# Side-chain replacements in a nanobody directed at an Aureispira YbjN domain

The target is a YbjN domain-containing protein from Aureispira, or possibly one domain of it. Its site comprises a helical face, with hydrophobic residues bordered by polar and charged ones, and an adjoining strand and loop.

Target sequence: MIIKKISRYFQRIGIDYITDPDRQALSFDVKTPEGEWQCLVLVGNKTKDCTTKMHSGVGLYSTHPMKVPSTLRNQMAIFLMCLNSDRVFGNFELDPDSGDLHFKTYIDFENRSFSEKTVERNLLINISIMEQHLQKITTMINCA

Starting nanobody (VHH): EVQLVESGGGLVQAGGSLRLSCVASGITIEDHYMAWYRQPPGNERDWVATILGEYTFEADSVKGRFTVSRDNAKNTLYLQMNSLEPEDTATYYCWDFQSQIWGQGTLVTVSS

A model of the two together, with the target as the first chain:
Amino acid sequence: MIIKKISRYFQRIGIDYITDPDRQALSFDVKTPEGEWQCLVLVGNKTKDCTTKMHSGVGLYSTHPMKVPSTLRNQMAIFLMCLNSDRVFGNFELDPDSGDLHFKTYIDFENRSFSEKTVERNLLINISIMEQHLQKITTMINCA
Amino acid sequence: EVQLVESGGGLVQAGGSLRLSCVASGITIEDHYMAWYRQPPGNERDWVATILGEYTFEADSVKGRFTVSRDNAKNTLYLQMNSLEPEDTATYYCWDFQSQIWGQGTLVTVSS
């Protein structure tokens, strides 16, 4: 199972995580001096309305700790789209109903063997991009 | 006990280079997610660069000028800073994700 291989990798490198036995999922906290958030590791893709079947793959989701207020969501969505246009890998997502904001990176294992190196690169990019933009997003929310 | 000690800061002219070191003790950093942050005078701390395994990632403001690296034999994280600008003036901190430990910082001053 892909999630068990990711668990062994996290154990080897010393990441403290929590498992969800009812889902193929892990979570862990990212704590920096400037802020903290939760990262979710999920086998398959999240779907908003369950309209798409889950695939063989792994998504990493760094979730911003604050919900985006409804009055700011259009402005935030445009800002996030600008950030996304500058990247080859990963994307910001905003749930227009809940205001949940996260940065997603995804690995498709359908035609590939499992690779710790691929997970490692995915993890680095996921955490680093959220950290790079965490303060600005927080400031936008607080000034709204 | 776990300690991170930064060194290599100082005064340098714009366009110059410095290499910062972060020596770890009490832990082996080979498989650790580590980062450099900087705090400009009178401003908040900013992320600069990260390393995990053989992969690195740098903030847009320093990409192409700064390089993070690690020497596992010396248990040391490095930040090579080239083409320094006055805006790079800051106290630079290394940070280890797994232990949640910071160093005390090393001051870099870039004069025009």

All structures and outcomes here come from computation rather than experiment. Numbering is sequential along each chain and follows no antibody scheme. Each step makes replacements in the current lead, the best nanobody so far.

## Step 1. Positions 33 and 55

Arginine goes in place of Tyr33 in CDR1, and histidine in place of Tyr55 in CDR2. Tyr33 touches target Leu124 and Ile127 and hydrogen-bonds to Ser128, while Tyr55 lies against target Lys117, Glu120 and Arg121.

Predicted binding is improved, and the variant becomes the current lead. Arg33 retains target Ile127 and Ser128, and His55 retains Arg121. Binder Thr50 trades its bond to target Ser128 for contact with Leu124, and some framework contacts lapse. A positive charge near target Glu131 may help, but neither replacement is tested alone.

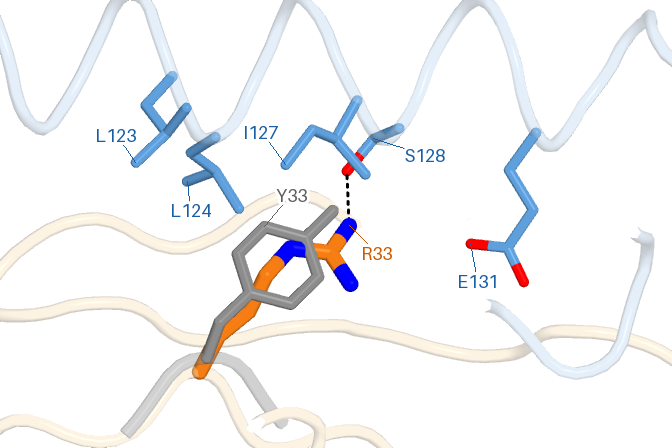
Arginine (orange) in place of Tyr33 (gray), with target Leu124, Ile127, Ser128 and Glu131 in blue. Here and below, any dashes link polar atoms that lie close in one sampled model; the discussion ignores those that don't recur across predictions.

## Step 2. Positions 54 and 56

This variant has lysine in place of Glu54, which forms a salt bridge with target Lys117, and asparagine in place of Thr56, which grazes target Leu124.

The calculation strongly disfavors the pair. Asn56 remains peripheral, while Lys54 puts a positive charge beside target Lys117. Turning attraction into repulsion is a plausible cause, although it is not isolated.

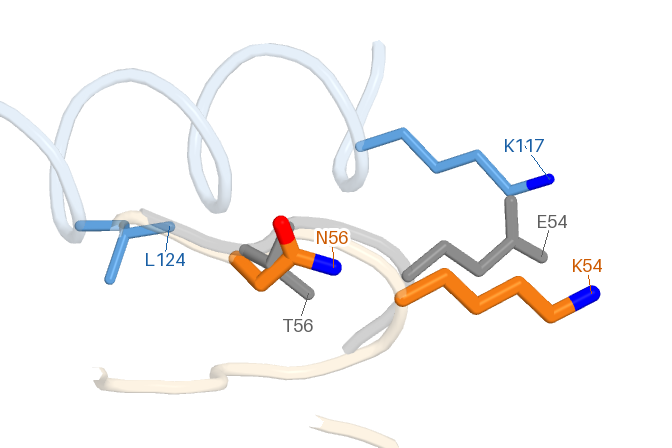
Lysine in place of Glu54 and asparagine in place of Thr56, with target Lys117 and Leu124.

## Step 3. Positions 55 and 95

Glutamate in place of His55, which touches target Arg121, accompanies valine in place of Trp95, which covers target Thr32 and Pro33 from CDR3.

The replacements are predicted to destabilize the complex greatly, and no reliable binding arrangement emerges. Valine may leave a gap, and glutamate may repel target Glu120.

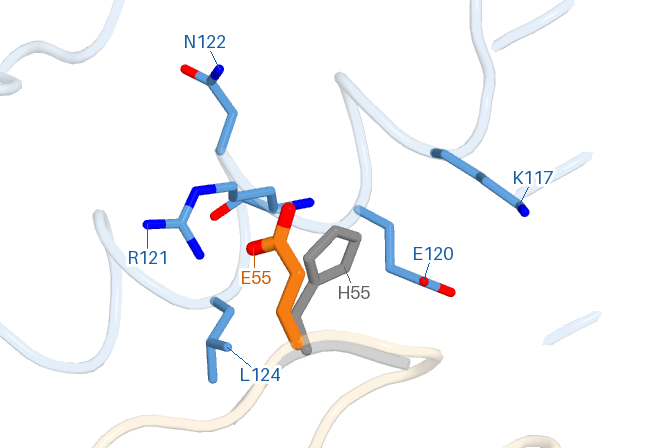
Glutamate in place of His55, overlaid on the earlier pose, with target Lys117, Glu120 and Arg121.

## Step 4. Positions 31 and 52

Proline goes in place of Asp31, which pairs with target Arg12 and touches Ile13. Phenylalanine goes in place of Leu52, which rests against target Glu120, Leu123 and Leu124.

Predicted binding is sharply reduced, and the nanobody cannot be placed with confidence. Proline removes a charge partner and may distort CDR1, while the aromatic ring may crowd the target helix.

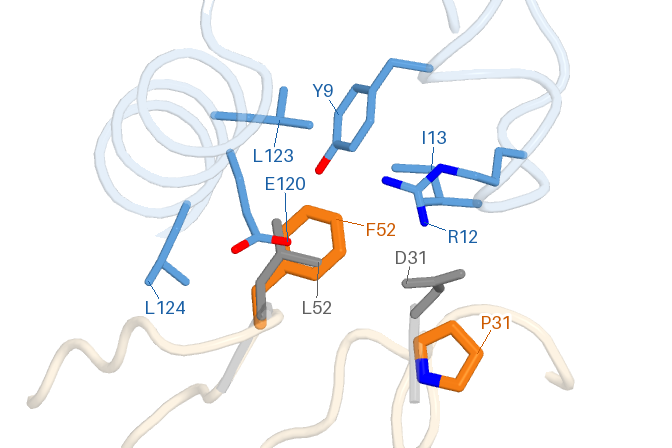
Proline in place of Asp31 and phenylalanine in place of Leu52, with target Arg12, Ile13, Leu123 and Leu124.

## Step 5. Positions 33 and 52

Lysine in place of Arg33, the partner of target Ile127 and Ser128, is combined with tyrosine in place of Leu52, beside target Glu120, Leu123 and Leu124.

The variant is expected to be a much weaker binder, and its position is uncertain. Lysine keeps the charge but lacks arginine's broad hydrogen-bonding group, and tyrosine may be too bulky.

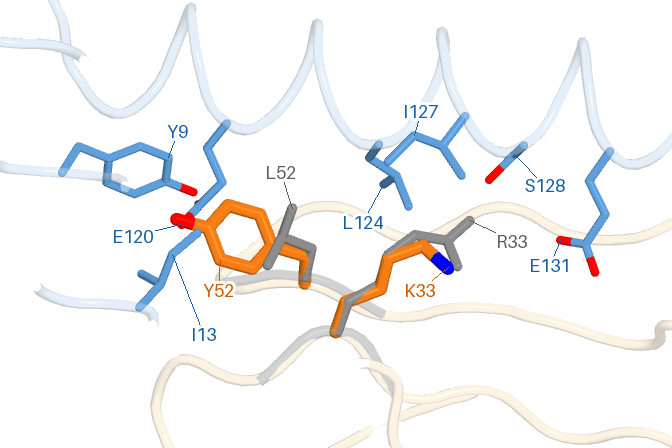
Lysine in place of Arg33 and tyrosine in place of Leu52, overlaid on the earlier pose, with target Glu120, Leu124, Ile127 and Ser128.

## Step 6. Position 52

The sole replacement is asparagine in place of Leu52, which contacts target Glu120, Leu123 and Leu124.

It is predicted to diminish binding severely. No dependable structure results, but a short polar amide probably makes a poor partner for the target's leucines.

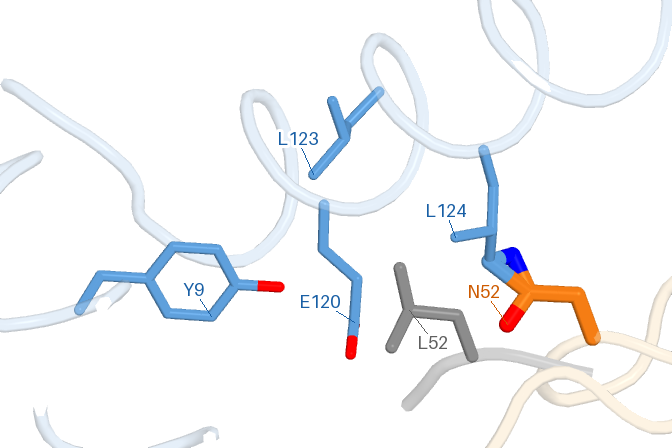
Asparagine in place of Leu52, with target Glu120, Leu123 and Leu124.

## Step 7. Position 52

Phenylalanine in place of Leu52 now comes alone, facing the same target residues.

Predicted binding is reduced. The ring keeps leucine's partners, and binder Arg33 gains a salt bridge to target Glu131, so the contacts do not explain the decline; a poorer shape fit might. The larger loss in step 4 suggests that Pro31 adds a cost there.

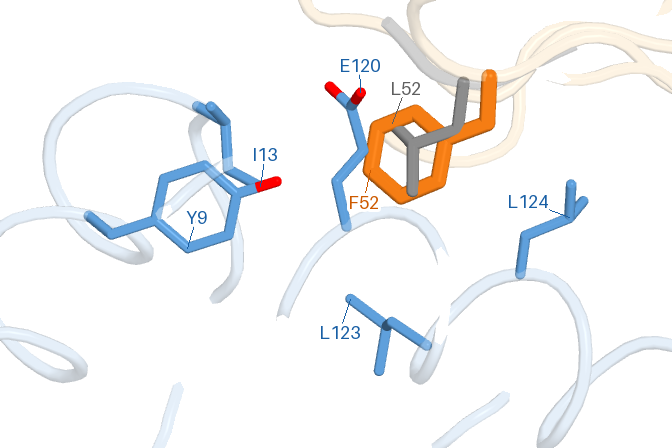
Phenylalanine in place of Leu52, with target Tyr9, Glu120, Leu123 and Leu124.

## Step 8. Positions 31 and 53

Serine goes in place of Asp31, the partner of target Arg12 and Ile13, and asparagine in place of Gly53, which scarcely reaches target Glu120.

The combination is heavily disfavored by the calculation and yields no trustworthy complex. Serine cannot form the salt bridge, and the CDR2 turn may need glycine's flexibility.

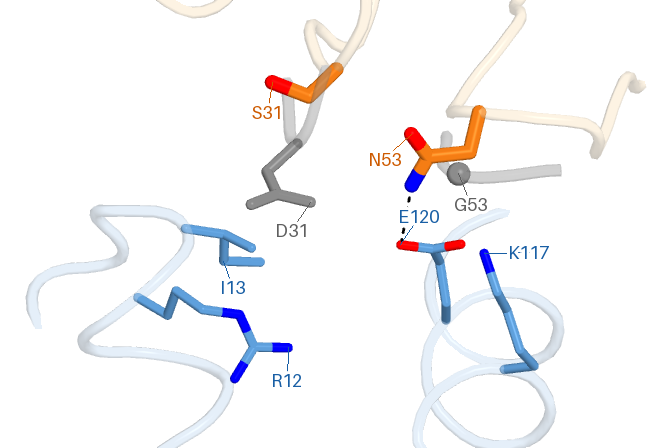
Serine in place of Asp31 and asparagine in place of Gly53, with target Arg12, Ile13 and Glu120.

## Step 9. Position 57

Valine goes in place of Phe57, a CDR2 residue lying across target Leu124, Ser128 and Ile129.

This replacement is predicted to stabilize the complex and joins Arg33 and His55 in the current lead. Val57 touches target Leu124, Ile125 and Ser128. Binder Arg33 gains a salt bridge to target Glu131, and binder Asp60 recovers a hydrogen bond to target Gln132 lost in step 1. The compact, branched side chain may let the surfaces settle together better.

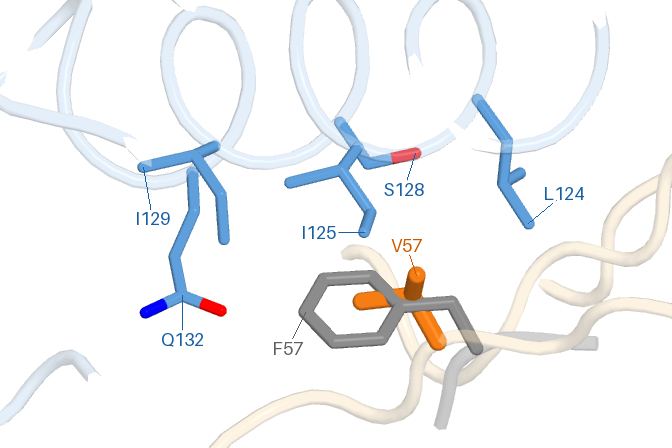
Valine in place of Phe57, with target Leu124, Ile125, Ser128 and Ile129.

## Step 10. Positions 55 and 57

Tyrosine returns in place of His55, which now bonds to the target Lys117 backbone besides touching Arg121. Asparagine goes in place of Val57, which meets target Leu124, Ile125 and Ser128.

A far weaker binder is expected, with no well-defined placement. Because the starting complex accommodates Tyr55, suspicion falls on the polar amide facing hydrophobic residues, though the effects are not separated.

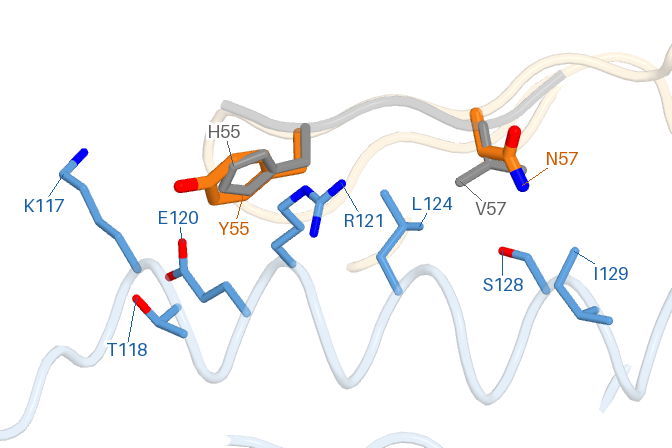
Tyrosine in place of His55 and asparagine in place of Val57, with target Lys117, Arg121, Leu124 and Ser128.

## Step 11. Positions 33 and 97

Asparagine in place of Arg33, which engages target Ile127, Ser128 and Glu131, comes with leucine in place of Phe97, which touches target Val30.

Predicted binding falls steeply, and the geometry is unresolved. Asparagine lacks arginine's reach and charge, and leucine may fill the space by the target strand less well.

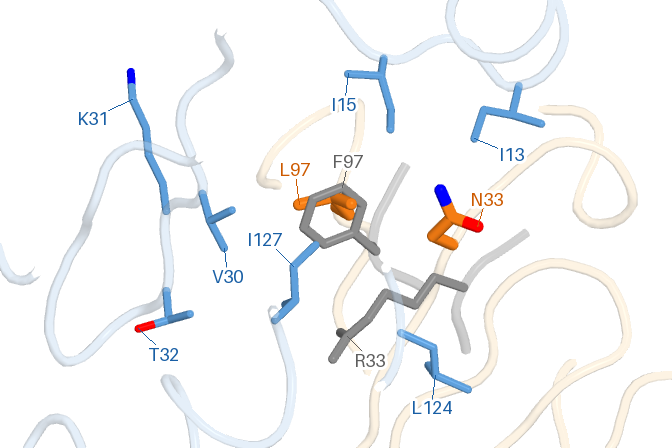
Asparagine in place of Arg33 and leucine in place of Phe97, with target Val30, Leu124 and Ile127.

## Step 12. Positions 33 and 50

Valine goes in place of Arg33, again facing target Ile127, Ser128 and Glu131, and leucine in place of Thr50, which adjoins target Leu124.

The pair is predicted to destabilize the complex substantially, leaving no reliable contacts to inspect. Valine cannot reproduce arginine's polar interactions, and leucine may overfill the space beside the helix.

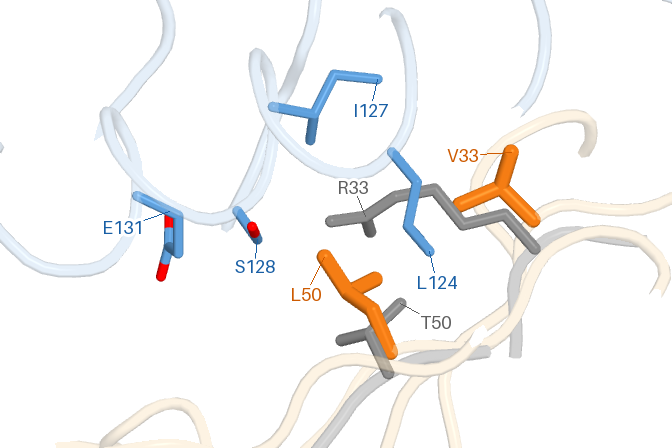
Valine in place of Arg33 and leucine in place of Thr50, with target Leu124, Ile127, Ser128 and Glu131.

## Step 13. Position 97

Tyrosine in place of Phe97 adds a hydroxyl to the ring that touches target Val30.

The calculation disfavors it. Tyr97 instead contacts target Thr32 and hydrogen-bonds to Glu131, while binder Arg33 loses its links to target Ser128 and Glu131. The hydroxyl may compete with arginine, gaining a bond at the expense of a better network.

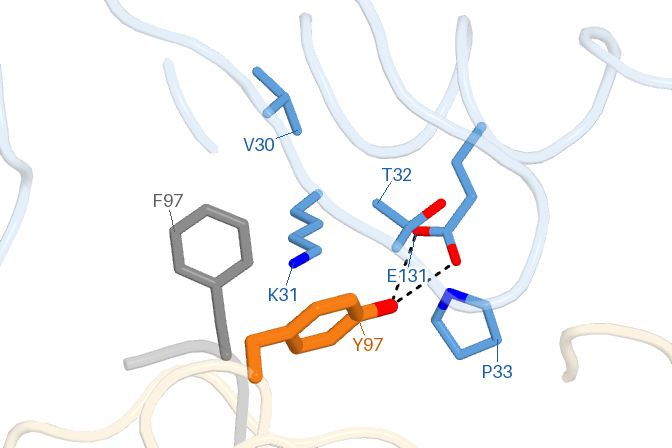
Tyrosine in place of Phe97, with target Val30, Thr32 and Glu131.

## Step 14. Position 57

Alanine goes in place of Val57, which sits against target Leu124, Ile125 and Ser128.

The replacement is predicted to diminish binding. Ala57 reaches only target Leu124, and the salt bridge and hydrogen bond gained in step 9 disappear. Alanine is probably too small to fill this space.

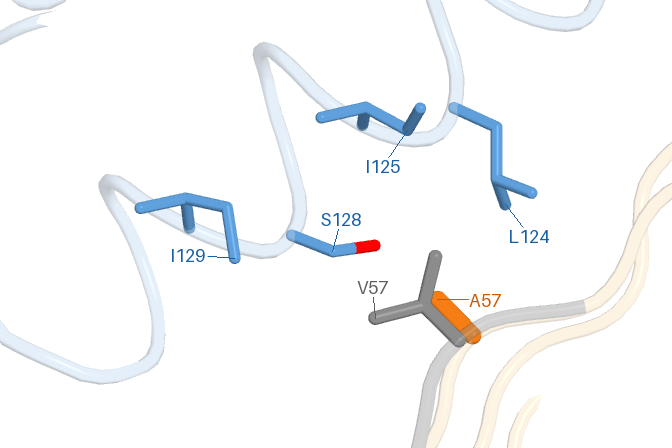
Alanine in place of Val57, with target Leu124, Ile125 and Ser128.

## Step 15. Positions 55 and 98

Aspartate goes in place of His55, the partner of target Lys117 and Arg121, and valine in place of Gln98, which hydrogen-bonds to the target Ile13 backbone.

The variant is expected to be a weaker binder. Asp55 still touches target Arg121 but lies near the like-charged Glu120, and Val98 makes no lasting contact. Binder Arg33 also loses its salt bridge. Repulsion and the missing bonds may both contribute.

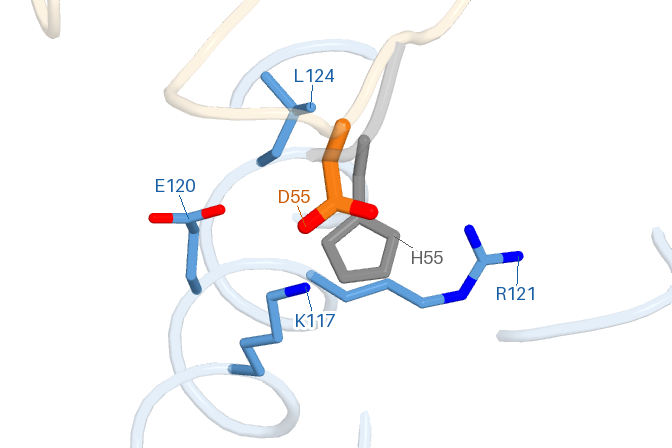
Aspartate in place of His55, with target Lys117, Glu120 and Arg121.

## Step 16. Positions 57 and 100

Leucine in place of Val57, next to target Leu124, Ile125 and Ser128, accompanies proline in place of Gln100, which bonds to the target Lys31 backbone.

Predicted binding is greatly reduced. Leu57 touches target Leu124 and Ile129, Pro100 has no steady partner, and binder Arg33 loses its polar links. The longer leucine may shift the interface, or proline may unsettle CDR3.

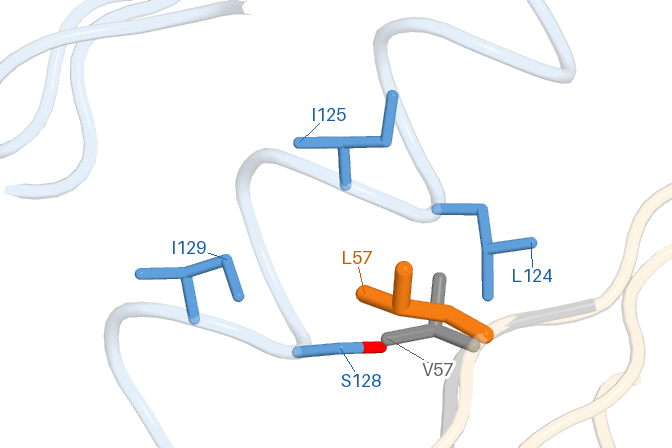
Leucine in place of Val57, with target Leu124, Ile125, Ser128 and Ile129.

## Step 17. Position 98

Tyrosine goes in place of Gln98, the hydrogen-bond partner of the target Ile13 backbone.

It is strongly disfavored by the calculation. Tyr98 rests on target Ile13 and Gly14 without that bond. Binder Asp31 loses contact with target Ile13, and binder Arg33 loses its salt bridge. Ring packing apparently cannot compensate for these losses.

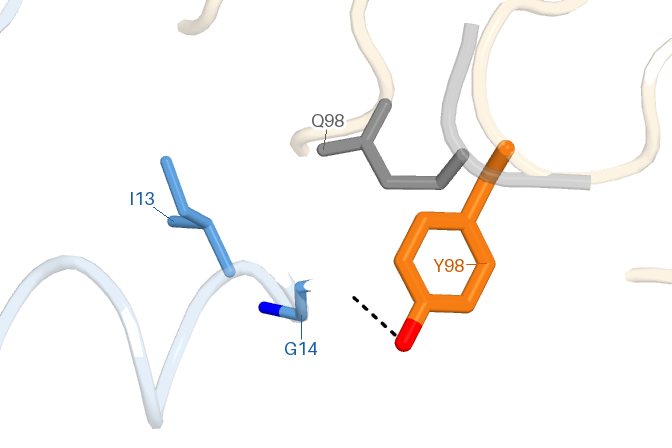
Tyrosine in place of Gln98, with target Ile13 and Gly14.

## The resulting design and what the target favors

The best design comes from step 9, with arginine in place of Tyr33, histidine in place of Tyr55 and valine in place of Phe57. Its interface is modelled confidently, and it is expected to be a much stronger binder than the starting nanobody.

Final sequence: EVQLVESGGGLVQAGGSLRLSCVASGITIEDHRMAWYRQPPGNERDWVATILGEHTVEADSVKGRFTVSRDNAKNTLYLQMNSLEPEDTATYYCWDFQSQIWGQGTLVTVSS

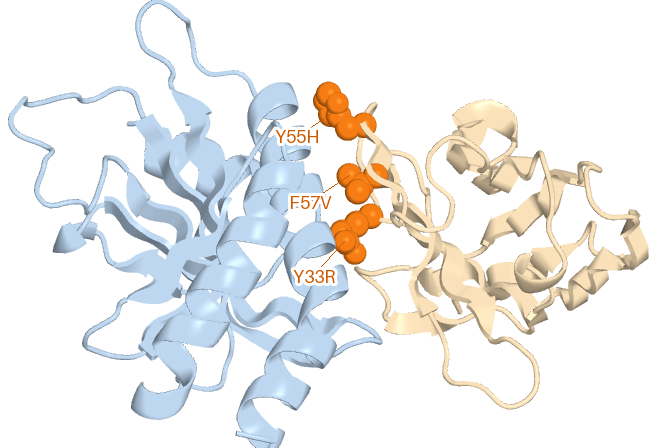
The final complex, with the target pale blue, the binder pale orange and the side chains that differ from the start as orange spheres.

Around target Leu124, the predictions favor medium-sized aliphatic side chains on the binder. Leucine outperforms phenylalanine and asparagine at position 52, and valine outperforms phenylalanine and alanine at 57. In CDR3, they prefer phenylalanine to tyrosine at 97 and a backbone-bonding glutamine to tyrosine at 98.

Evidence elsewhere comes from paired replacements and is less certain. The favored design matches charges, with binder Asp31, Arg33 and Glu54 facing target Arg12, Glu131 and Lys117, respectively. Binder His55 and Gln100 bond to the target backbone, and binder Trp95 covers target Thr32 and Pro33. Framework Tyr37, Trp47, Asp60 and Trp102 also make contact but are untested.

The predictions argue against like charges near target Lys117 or Glu120, polar or ill-sized side chains on the hydrophobic patch, and new contacts that come at the expense of the binder's Arg33 network.